# Side-chain changes in a minibinder against a Gemmobacter Hpt domain

The target was an Hpt domain-containing protein from Gemmobacter, possibly a single domain of it.

Target sequence: MQPRTMPDSKGDTETCLLGDGGTLRDILMLAGPDIAPRLLAQITADLTQTANQLRPALAQRDWPLIRAQTHVLISVAGTIGAMGLHAEACRLNTAAHLRDEAQTAALAPALMDDLSRLIALIDALGTAP

The starting design was a helical minibinder of 67 residues.

Starting sequence: SKSIKEIIKEIAKRLKEEFGNDNNDFRVELAERVLKKFGEDDEEYVITLISKILRLLLYFYFRSFFD

Structure prediction before any mutation:
């Protein structure tokens, strides 16, 4: 017996961006319902700042800034279990160390899209009742 | 090499020094909450989660310092 063909798009996005979501869920459960929304808001703010800094840095080939902002993503994404974004940030960080323009251009669109989607997901978690 | 428990104690000391006694800051409240759990729970996965939370809080402090 097959369920409806329409996927749970929130569940699918969370699975892709956060794996099984268990690490972030467990962090939020330890934080508790009174603190968890504020923690999510802080994570959202930090990731948004990173996206805002990284976008022009990529356009300008500002290698030190690209390295600094991808290092932020490596740390934060790794902590909350966003391991796809973590891997992308590691690859882009390496390309920036090598000043590899072709590899940076190849890696940046998927990373920026995944980062934008993660920000939206975490923001939605923080504003849910 | 340092154990996760030793790292947790070092981060907690650093956070106390850097955040001071601002009891209205959610980061201070979260740090105190997870440190209480750290003293009550020896389960390795929970210890790892506490370490992640404290490292994240320390990261937030340094980032706000440079804003």
């Amino acid at each position: 017996m097959q369920p409806r063909t329409m996927p749970d798009s929130k569940g699918d996005t969370e699975t892709c961006l956060l794996g099984d979501g268990g690490t972030l869920r467990d962090i939020l459960m330890l934080a508790g319902p009174d603190i968890a929304p504020r923690l999510l808001a802080q994570i959202t703010a930090d990731l948004t700042q990173t996206a805002n800094q990284l976008r022009p840095a990529l356009a300008q080939r500002d290698w030190p800034l690209i390295r600094a902002q991808t290092h932020v993503l490596i740390s934060v994404a790794g902590t909350i279990g966003a391991m796809g974004l973590h891997a992308e940030a590691c690859r882009l960080n390496t390309a920036a160390h090598l000043r590899d323009e072709a590899q940076t251009a190849a890696l940046a669109p998927a990373l920026m899209d995944d980062l934008s989607r993660l920000i939206a997901l975490i923001d939605a978690l923080g504003t849910a009742p | 090499s340092k154990s996760i428990k030793e790292i947790i104690k070092e981060i907690a000391k650093r956070l106390k020094e850097e955040f001071g006694n601002d009891n209205n800051d959610f980061r201070v409240e979260l740090a105190e909450r997870v440190l209480k759990k750290f003293g009550e729970d020896d389960e390795e996965y929970v210890i790892t989660l506490i370490s992640k939370i404290l490292r994240l809080l320390l990261y937030f402090y340094f980032r706000s310092f440079f804003d």

The site was largely helical, with hydrophobic target residues such as I27, L30, I35, L39 and V76 alongside polar ones such as D34, R38, D46 and Q49. The binder engaged it through its second and third helices.

All structures and outcomes described here were computed, not measured, and real binding may differ. Each trial changed the best design so far, called the baseline.

## Trial 1: L56F and Y59E

In helix 3, binder L56 rested against target I43 and T79, and Y59 against target V72 and V76. With L56F and Y59E, predicted affinity fell below the baseline.

F56 met target L39 and I43, while E59 hydrogen-bonded to target S75. Binder F60 lost target I43, and R63 its bond to target T50. Lost hydrophobic cover or disturbed neighbours may have been responsible.

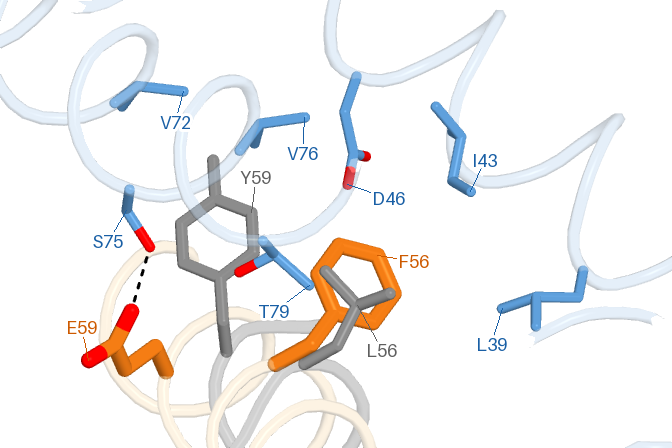
Binder changes L56F and Y59E, with old side chains gray, new ones orange, and target residues including L39, I43, S75 and V76 blue. In every panel, a dashed line is a polar contact in that particular model; some don't hold up in repeat predictions, and the text doesn't count them.

## Trial 2: R33W, K52T, F60N and R63K

Binder R33 formed a salt bridge with target D34, and K52 touched target T23 and T79. F60 lay against target L39, Q42, I43 and D46, while R63 hydrogen-bonded to target D46, Q49 and T50. Introducing these changes gave far looser predicted binding.

The variant could not be placed reliably. Removing aromatic packing and polar contacts together was plausibly too disruptive.

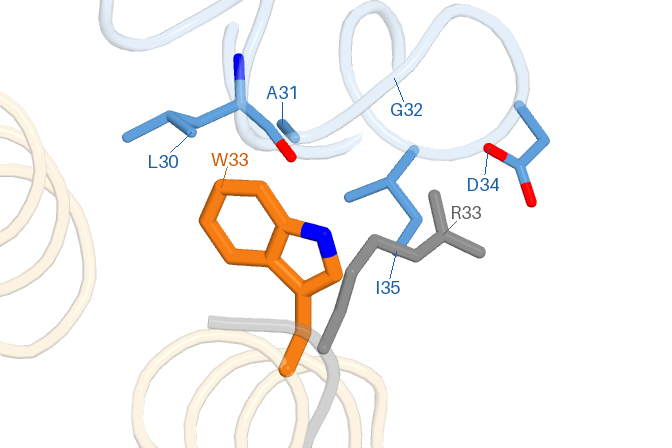
R33W near target A31, D34 and I35, with the variant laid onto the earlier pose.

## Trial 3: L49T and Y59V

Binder L49 contacted target D26 and L30, and Y59, further along helix 3, covered target V72 and V76. The modelled interaction benefited from the two changes, and this variant became the baseline.

T49 added target I27, while V59 retained only target V76. Binder L56 gained target I27 and I80, although Y45 lost target D26. The smaller, beta-branched side chains may have let the helix settle better, but neither was tested alone.

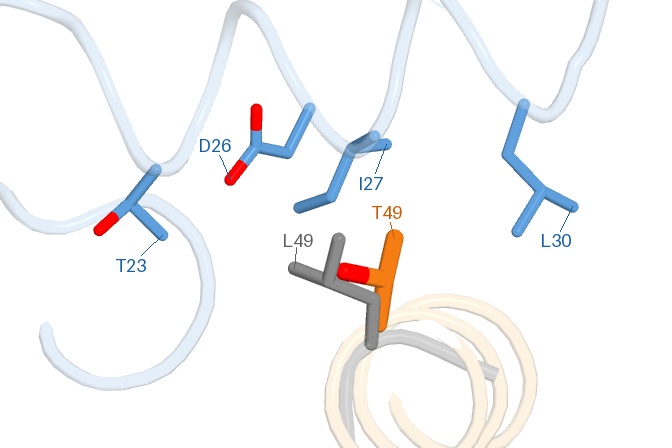
L49T beside target T23, D26, I27 and L30.

## Trial 4: R33K, K37Q, V46I and I50L

Binder R33 paired with target D34, while K37, I50 and, marginally, V46 touched target L30. The prediction flagged a loss of affinity for this combination.

K33 kept a hydrogen bond to the backbone of target A31 but lost the salt bridge. I46 and L50 contacted target L30, whereas Q37 and binder I53 no longer did. Rearranged packing around this leucine may have contributed.

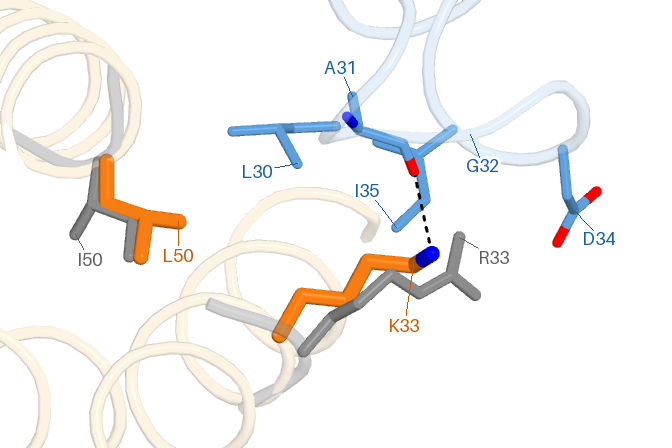
R33K and I50L near target L30, A31, D34 and I35.

## Trial 5: F26I and V59M

In helix 2, binder F26 lay against target R38, L39 and Q42; in helix 3, V59 touched target V76. Replacing both greatly reduced predicted engagement relative to the baseline.

No dependable pose emerged. Isoleucine may have been a poor substitute for the broad aromatic ring, although the longer methionine could also have interfered.

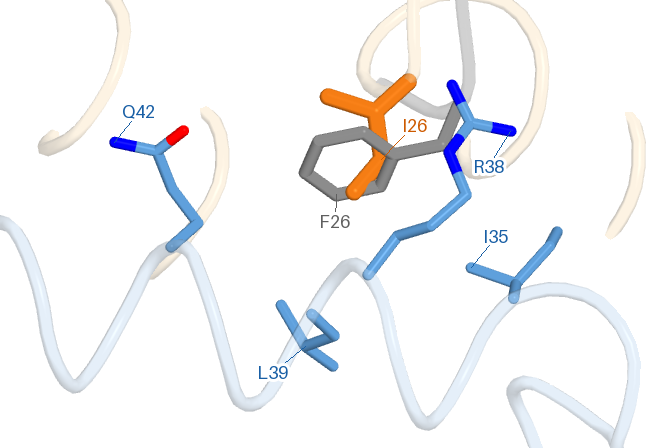
F26I with target I35, R38, L39 and Q42.

## Trial 6: I50A and K52L

Binder I50 sat against target L30, and K52 ran alongside target T23, I27 and T79. The pair of changes amounted to a large downgrade in predicted binding.

A50 only grazed target L30, and L52 kept target I27 and T79 but lost T23. Both replacements had less reach, which probably left helix 3 less well supported.

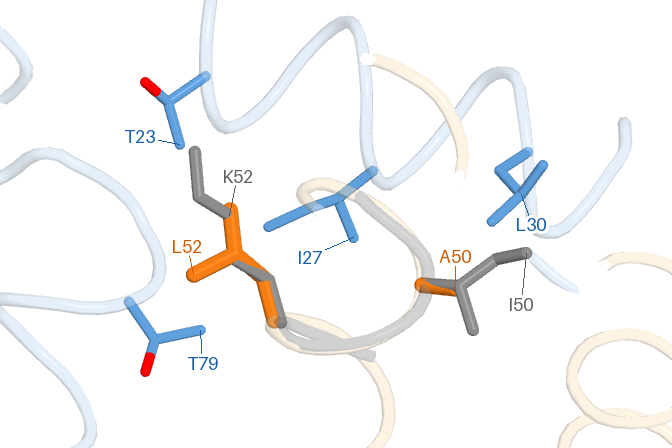
K52L and I50A beside target T23, I27, L30 and T79.

## Trial 7: R33K, E40K, S51G and R55Q

Binder R33 engaged target A31, D34 and I35, R55 brushed target T79, and E40 and S51 made no lasting contact. After these changes, computed affinity was about level with the baseline, which was retained.

K33 held target A31 but lost the others, while Q55 hydrogen-bonded to target S75 and T79. Either the salt bridge mattered little or the new bonds offset its loss.

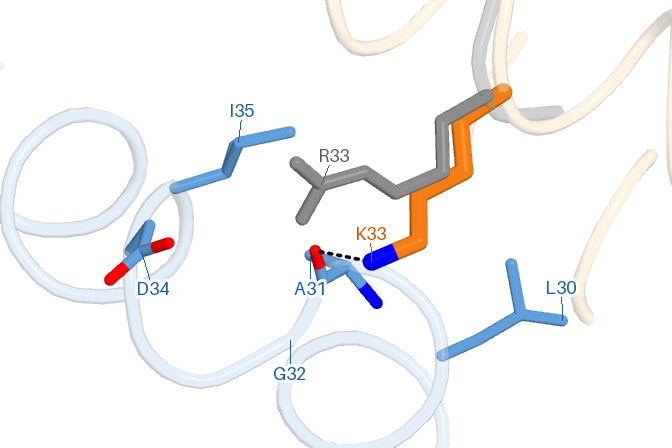
R33K beside target A31, D34 and I35.

## Trial 8: T49F, K52N, L56F and R63Q

Binder T49, K52 and L56 converged on target I27, and R63 bonded to target D46, Q49 and T50. Once all four were replaced, modelled binding became much looser.

The variant's position was too uncertain to assign contacts. Two phenylalanines may have crowded the face of helix 3, though the shortened polar side chains could share the blame.

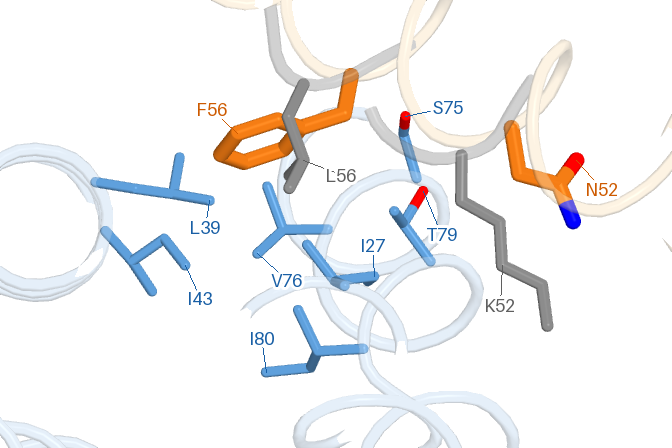
L56F and K52N with target residues including I27, T79 and I80.

## Trial 9: K52L and V59I

Binder K52 contacted target T23, I27 and T79, and V59 met target V76. The predicted interaction suffered with leucine and isoleucine in their places.

L52 again lost target T23, while I59 touched target S75 as well as V76. Lysine's long chain and polar tip may have suited the flanking threonines better, or the added bulk at binder position 59 may have been unhelpful.

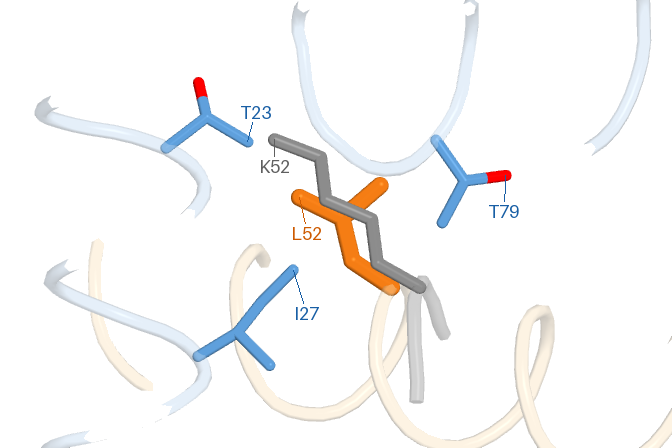
K52L beside target T23, I27 and T79.

## Trial 10: R63Y and D67Y

Binder R63 hydrogen-bonded to target Q49, T50 and the backbone of D46, and the terminal D67 bonded to target Q49. For the double tyrosine variant, the prediction signalled an affinity loss.

Y63 bonded to target D46, T50 and Q69 and leaned on target V72. Both tyrosines touched target Q49 without hydrogen-bonding to it, and binder V59 lost target V76. These losses may have outweighed the new contacts.

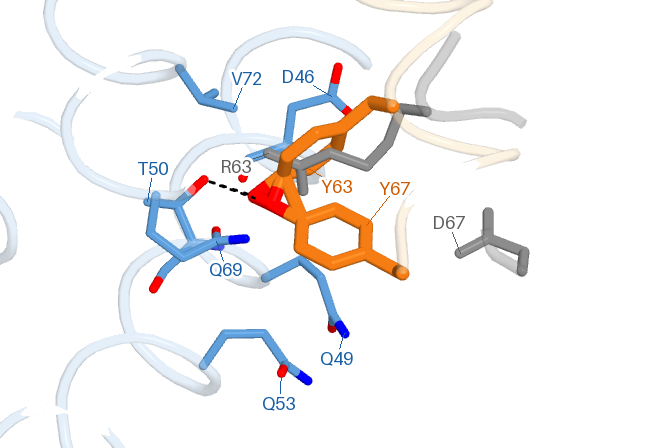
R63Y and D67Y near target D46, Q49, T50, Q69 and V72.

## Trial 11: R27I, E29F, L30Y and K37L

Binder L30 nestled among target A31, I35 and L39, and K37 touched target L30. R27 grazed target Q42, and E29 target I35 and R38. These helix 2 changes sharply reduced computed engagement.

No trustworthy arrangement was found. Tyrosine may have been too large or polar for the leucine's hydrophobic niche, but its effect was not isolated.

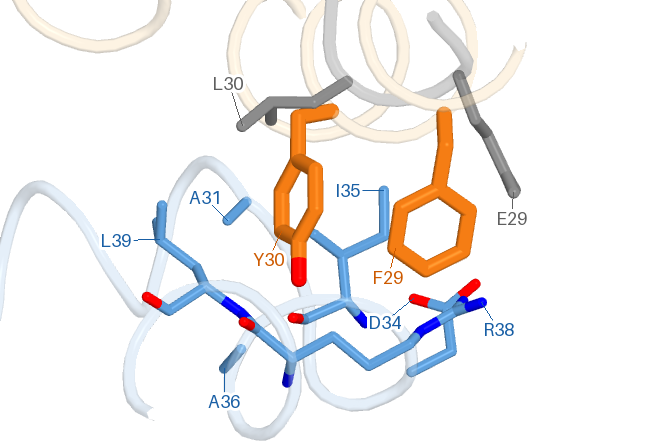
L30Y and E29F near target A31, I35, R38 and L39, with the variant laid onto the earlier pose.

## Trial 12: S3Q, D22L, F26W and R63N

Binder F26 covered target R38, L39 and Q42, and R63 bonded to target D46, Q49 and T50; S3 and D22 had no stable contacts. The set was roughly neutral for predicted binding and was not carried forward.

W26 additionally reached target I35. N63 bonded to target D46 but lost Q49 and T50, and binder V59 left target V76. A gain from the larger ring may have cancelled a loss from the shorter asparagine.

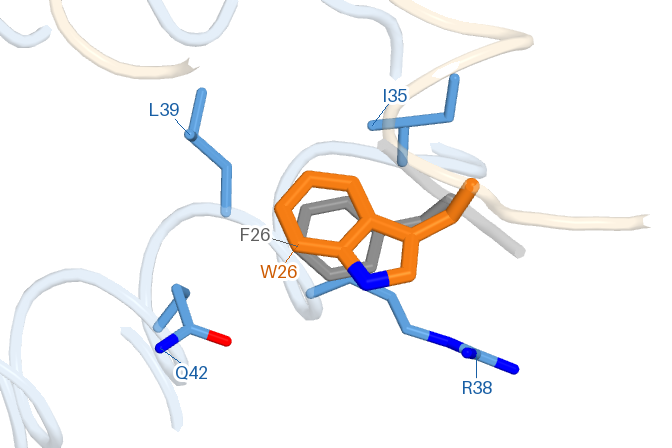
F26W beside target I35, R38, L39 and Q42.

## Trial 13: F26I, R27E, R33N and V46L

Binder F26 met target R38, L39 and Q42, and R33 met target A31, D34 and I35. R27 and V46 lightly touched target Q42 and L30, respectively. The changes lowered expected affinity far below the baseline.

I26 retained only target R38, and N33 only the bond to target A31. E27 made no stable contact, and L46 remained marginal. Binder Y45 regained target D26, but binder L30 and F60 both lost target L39, suggesting that uncovering this leucine was costly.

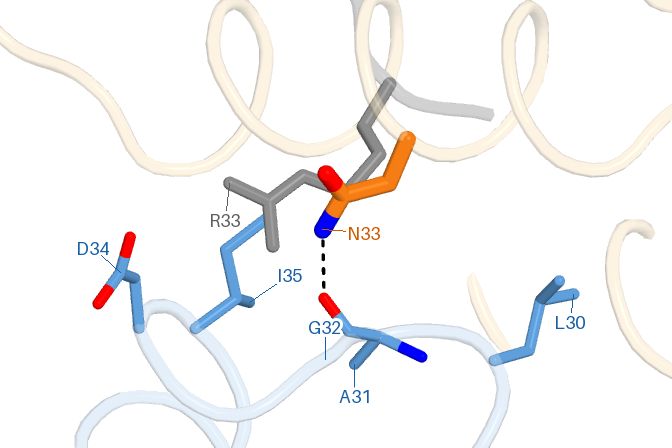
R33N beside target A31, D34 and I35.

## Trial 14: F26D, V34L, R63N and D67Q

Binder F26 rested on target R38, L39 and Q42, V34 brushed target L30, and both R63 and D67 bonded to target Q49. Introducing these changes greatly loosened predicted binding.

The binder shifted. Its D26 and R27 formed salt bridges with target R38 and D46, respectively, L34 met target I35, N63 bonded to target H71, and Q67 grazed target A68. Binder L30 lost target A31 and L39. The new charge pairs apparently could not replace the original packing and hydrogen bonds.

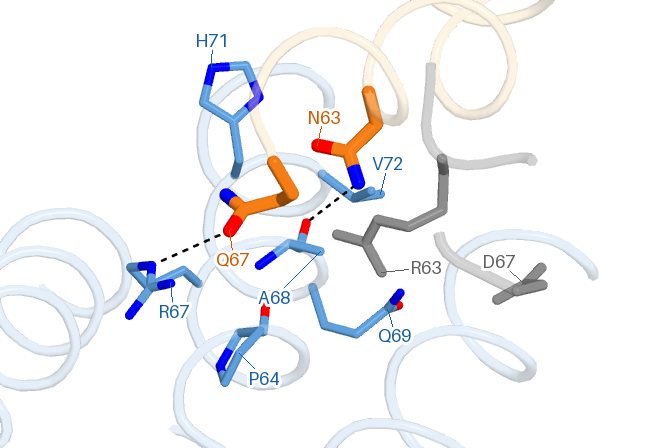
R63N and D67Q near target A68, H71 and V72, with the old binder laid onto the new pose.

## Trial 15: E6R, K16R, F26W and D41T

Of these binder residues, only F26 steadily touched the target, at R38, L39 and Q42; E6 and K16 lay in helix 1, and D41 in a loop. The predicted interaction benefited, and the variant became the baseline.

W26 again added target I35, while the other new residues stayed off the interface. Binder Y45 recovered its hydrogen bond to target D26, and R63 gained packing against target T50. The broader ring, this time with R63 intact, was the likeliest cause, although indirect effects of the other changes remained possible.

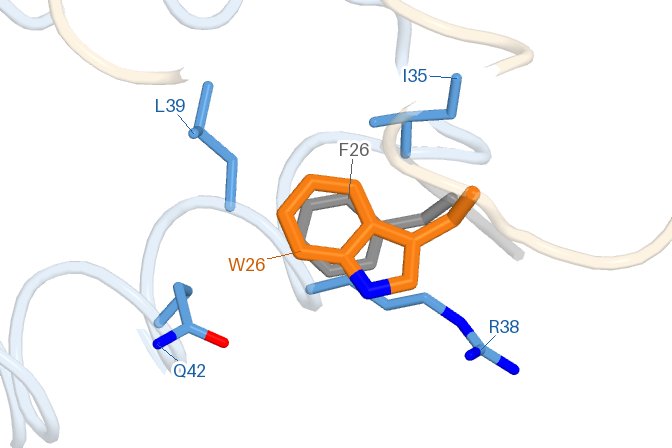
F26W with target I35, R38, L39 and Q42.

## Trial 16: I50A and D67Q

Binder I50 pressed against target L30, while D67 now only skimmed target Q49 and Q69. Together, the changes were a severe downgrade in modelled binding.

Q67 hydrogen-bonded to target Q49, but A50 scarcely reached target L30, and binder R63 lost its packing on target T50. The similar result in trial 6 pointed to I50A, though it was never tested alone.

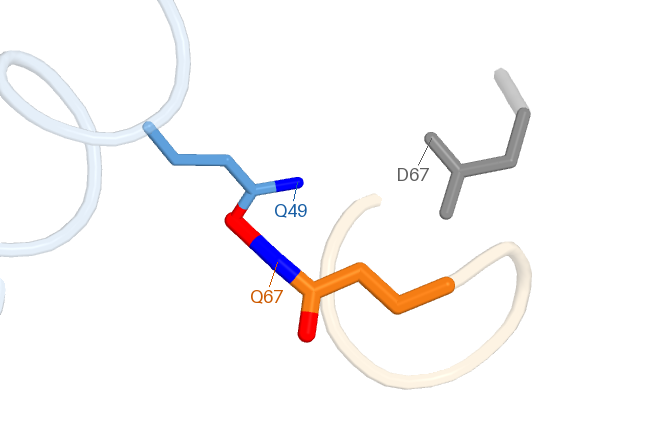
D67Q beside target Q49, with the old binder laid onto the new pose.

## The final design: E6R, K16R, F26W, D41T, L49T and Y59V

The best design carried the changes from trials 3 and 15. It was predicted to bind far better than the start, with a confidently modelled interface.

Final sequence: SKSIKRIIKEIAKRLREEFGNDNNDWRVELAERVLKKFGETDEEYVITTISKILRLLLVFYFRSFFD

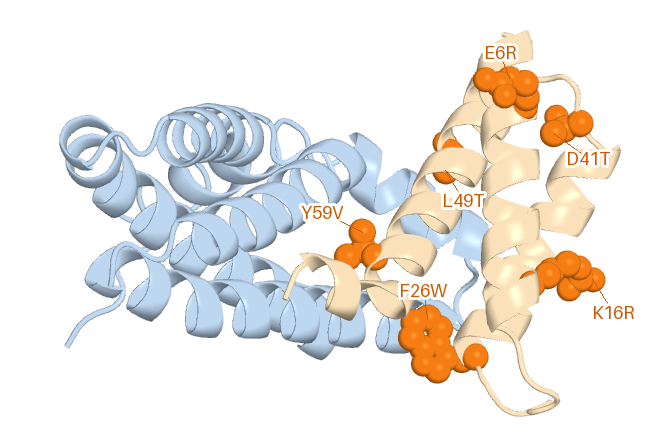
The final complex, with the target pale blue, the binder pale orange and side chains differing from the start as orange spheres.

## What the predictions favored

On binder helix 2, the predictions favored a large aromatic residue at position 26, best seen with tryptophan spanning target I35, R38, L39 and Q42. Binder L30 filled the adjacent hydrophobic niche, and R33 engaged target A31 and D34, although lysine was tolerated in one combination.

On helix 3, they favored compact threonine and valine at positions 49 and 59, isoleucines at 50 and 53 against target L30, and lysine at 52 reaching target T23. Binder L56 covered target I27 and I80, F60 covered target L39 and I43, and the long, polar R63 bonded to target Q49, T50 and Q69.

The combinations to avoid were those that removed the aromatic rings at binder positions 26 or 60, cut 50 to alanine, replaced the lysine at 52, or put aromatic bulk at 30, 49 or 56. Because changes always came in groups, these preferences remained inferences, but new polar contacts repeatedly failed to rescue predicted binding when hydrophobic packing was lost.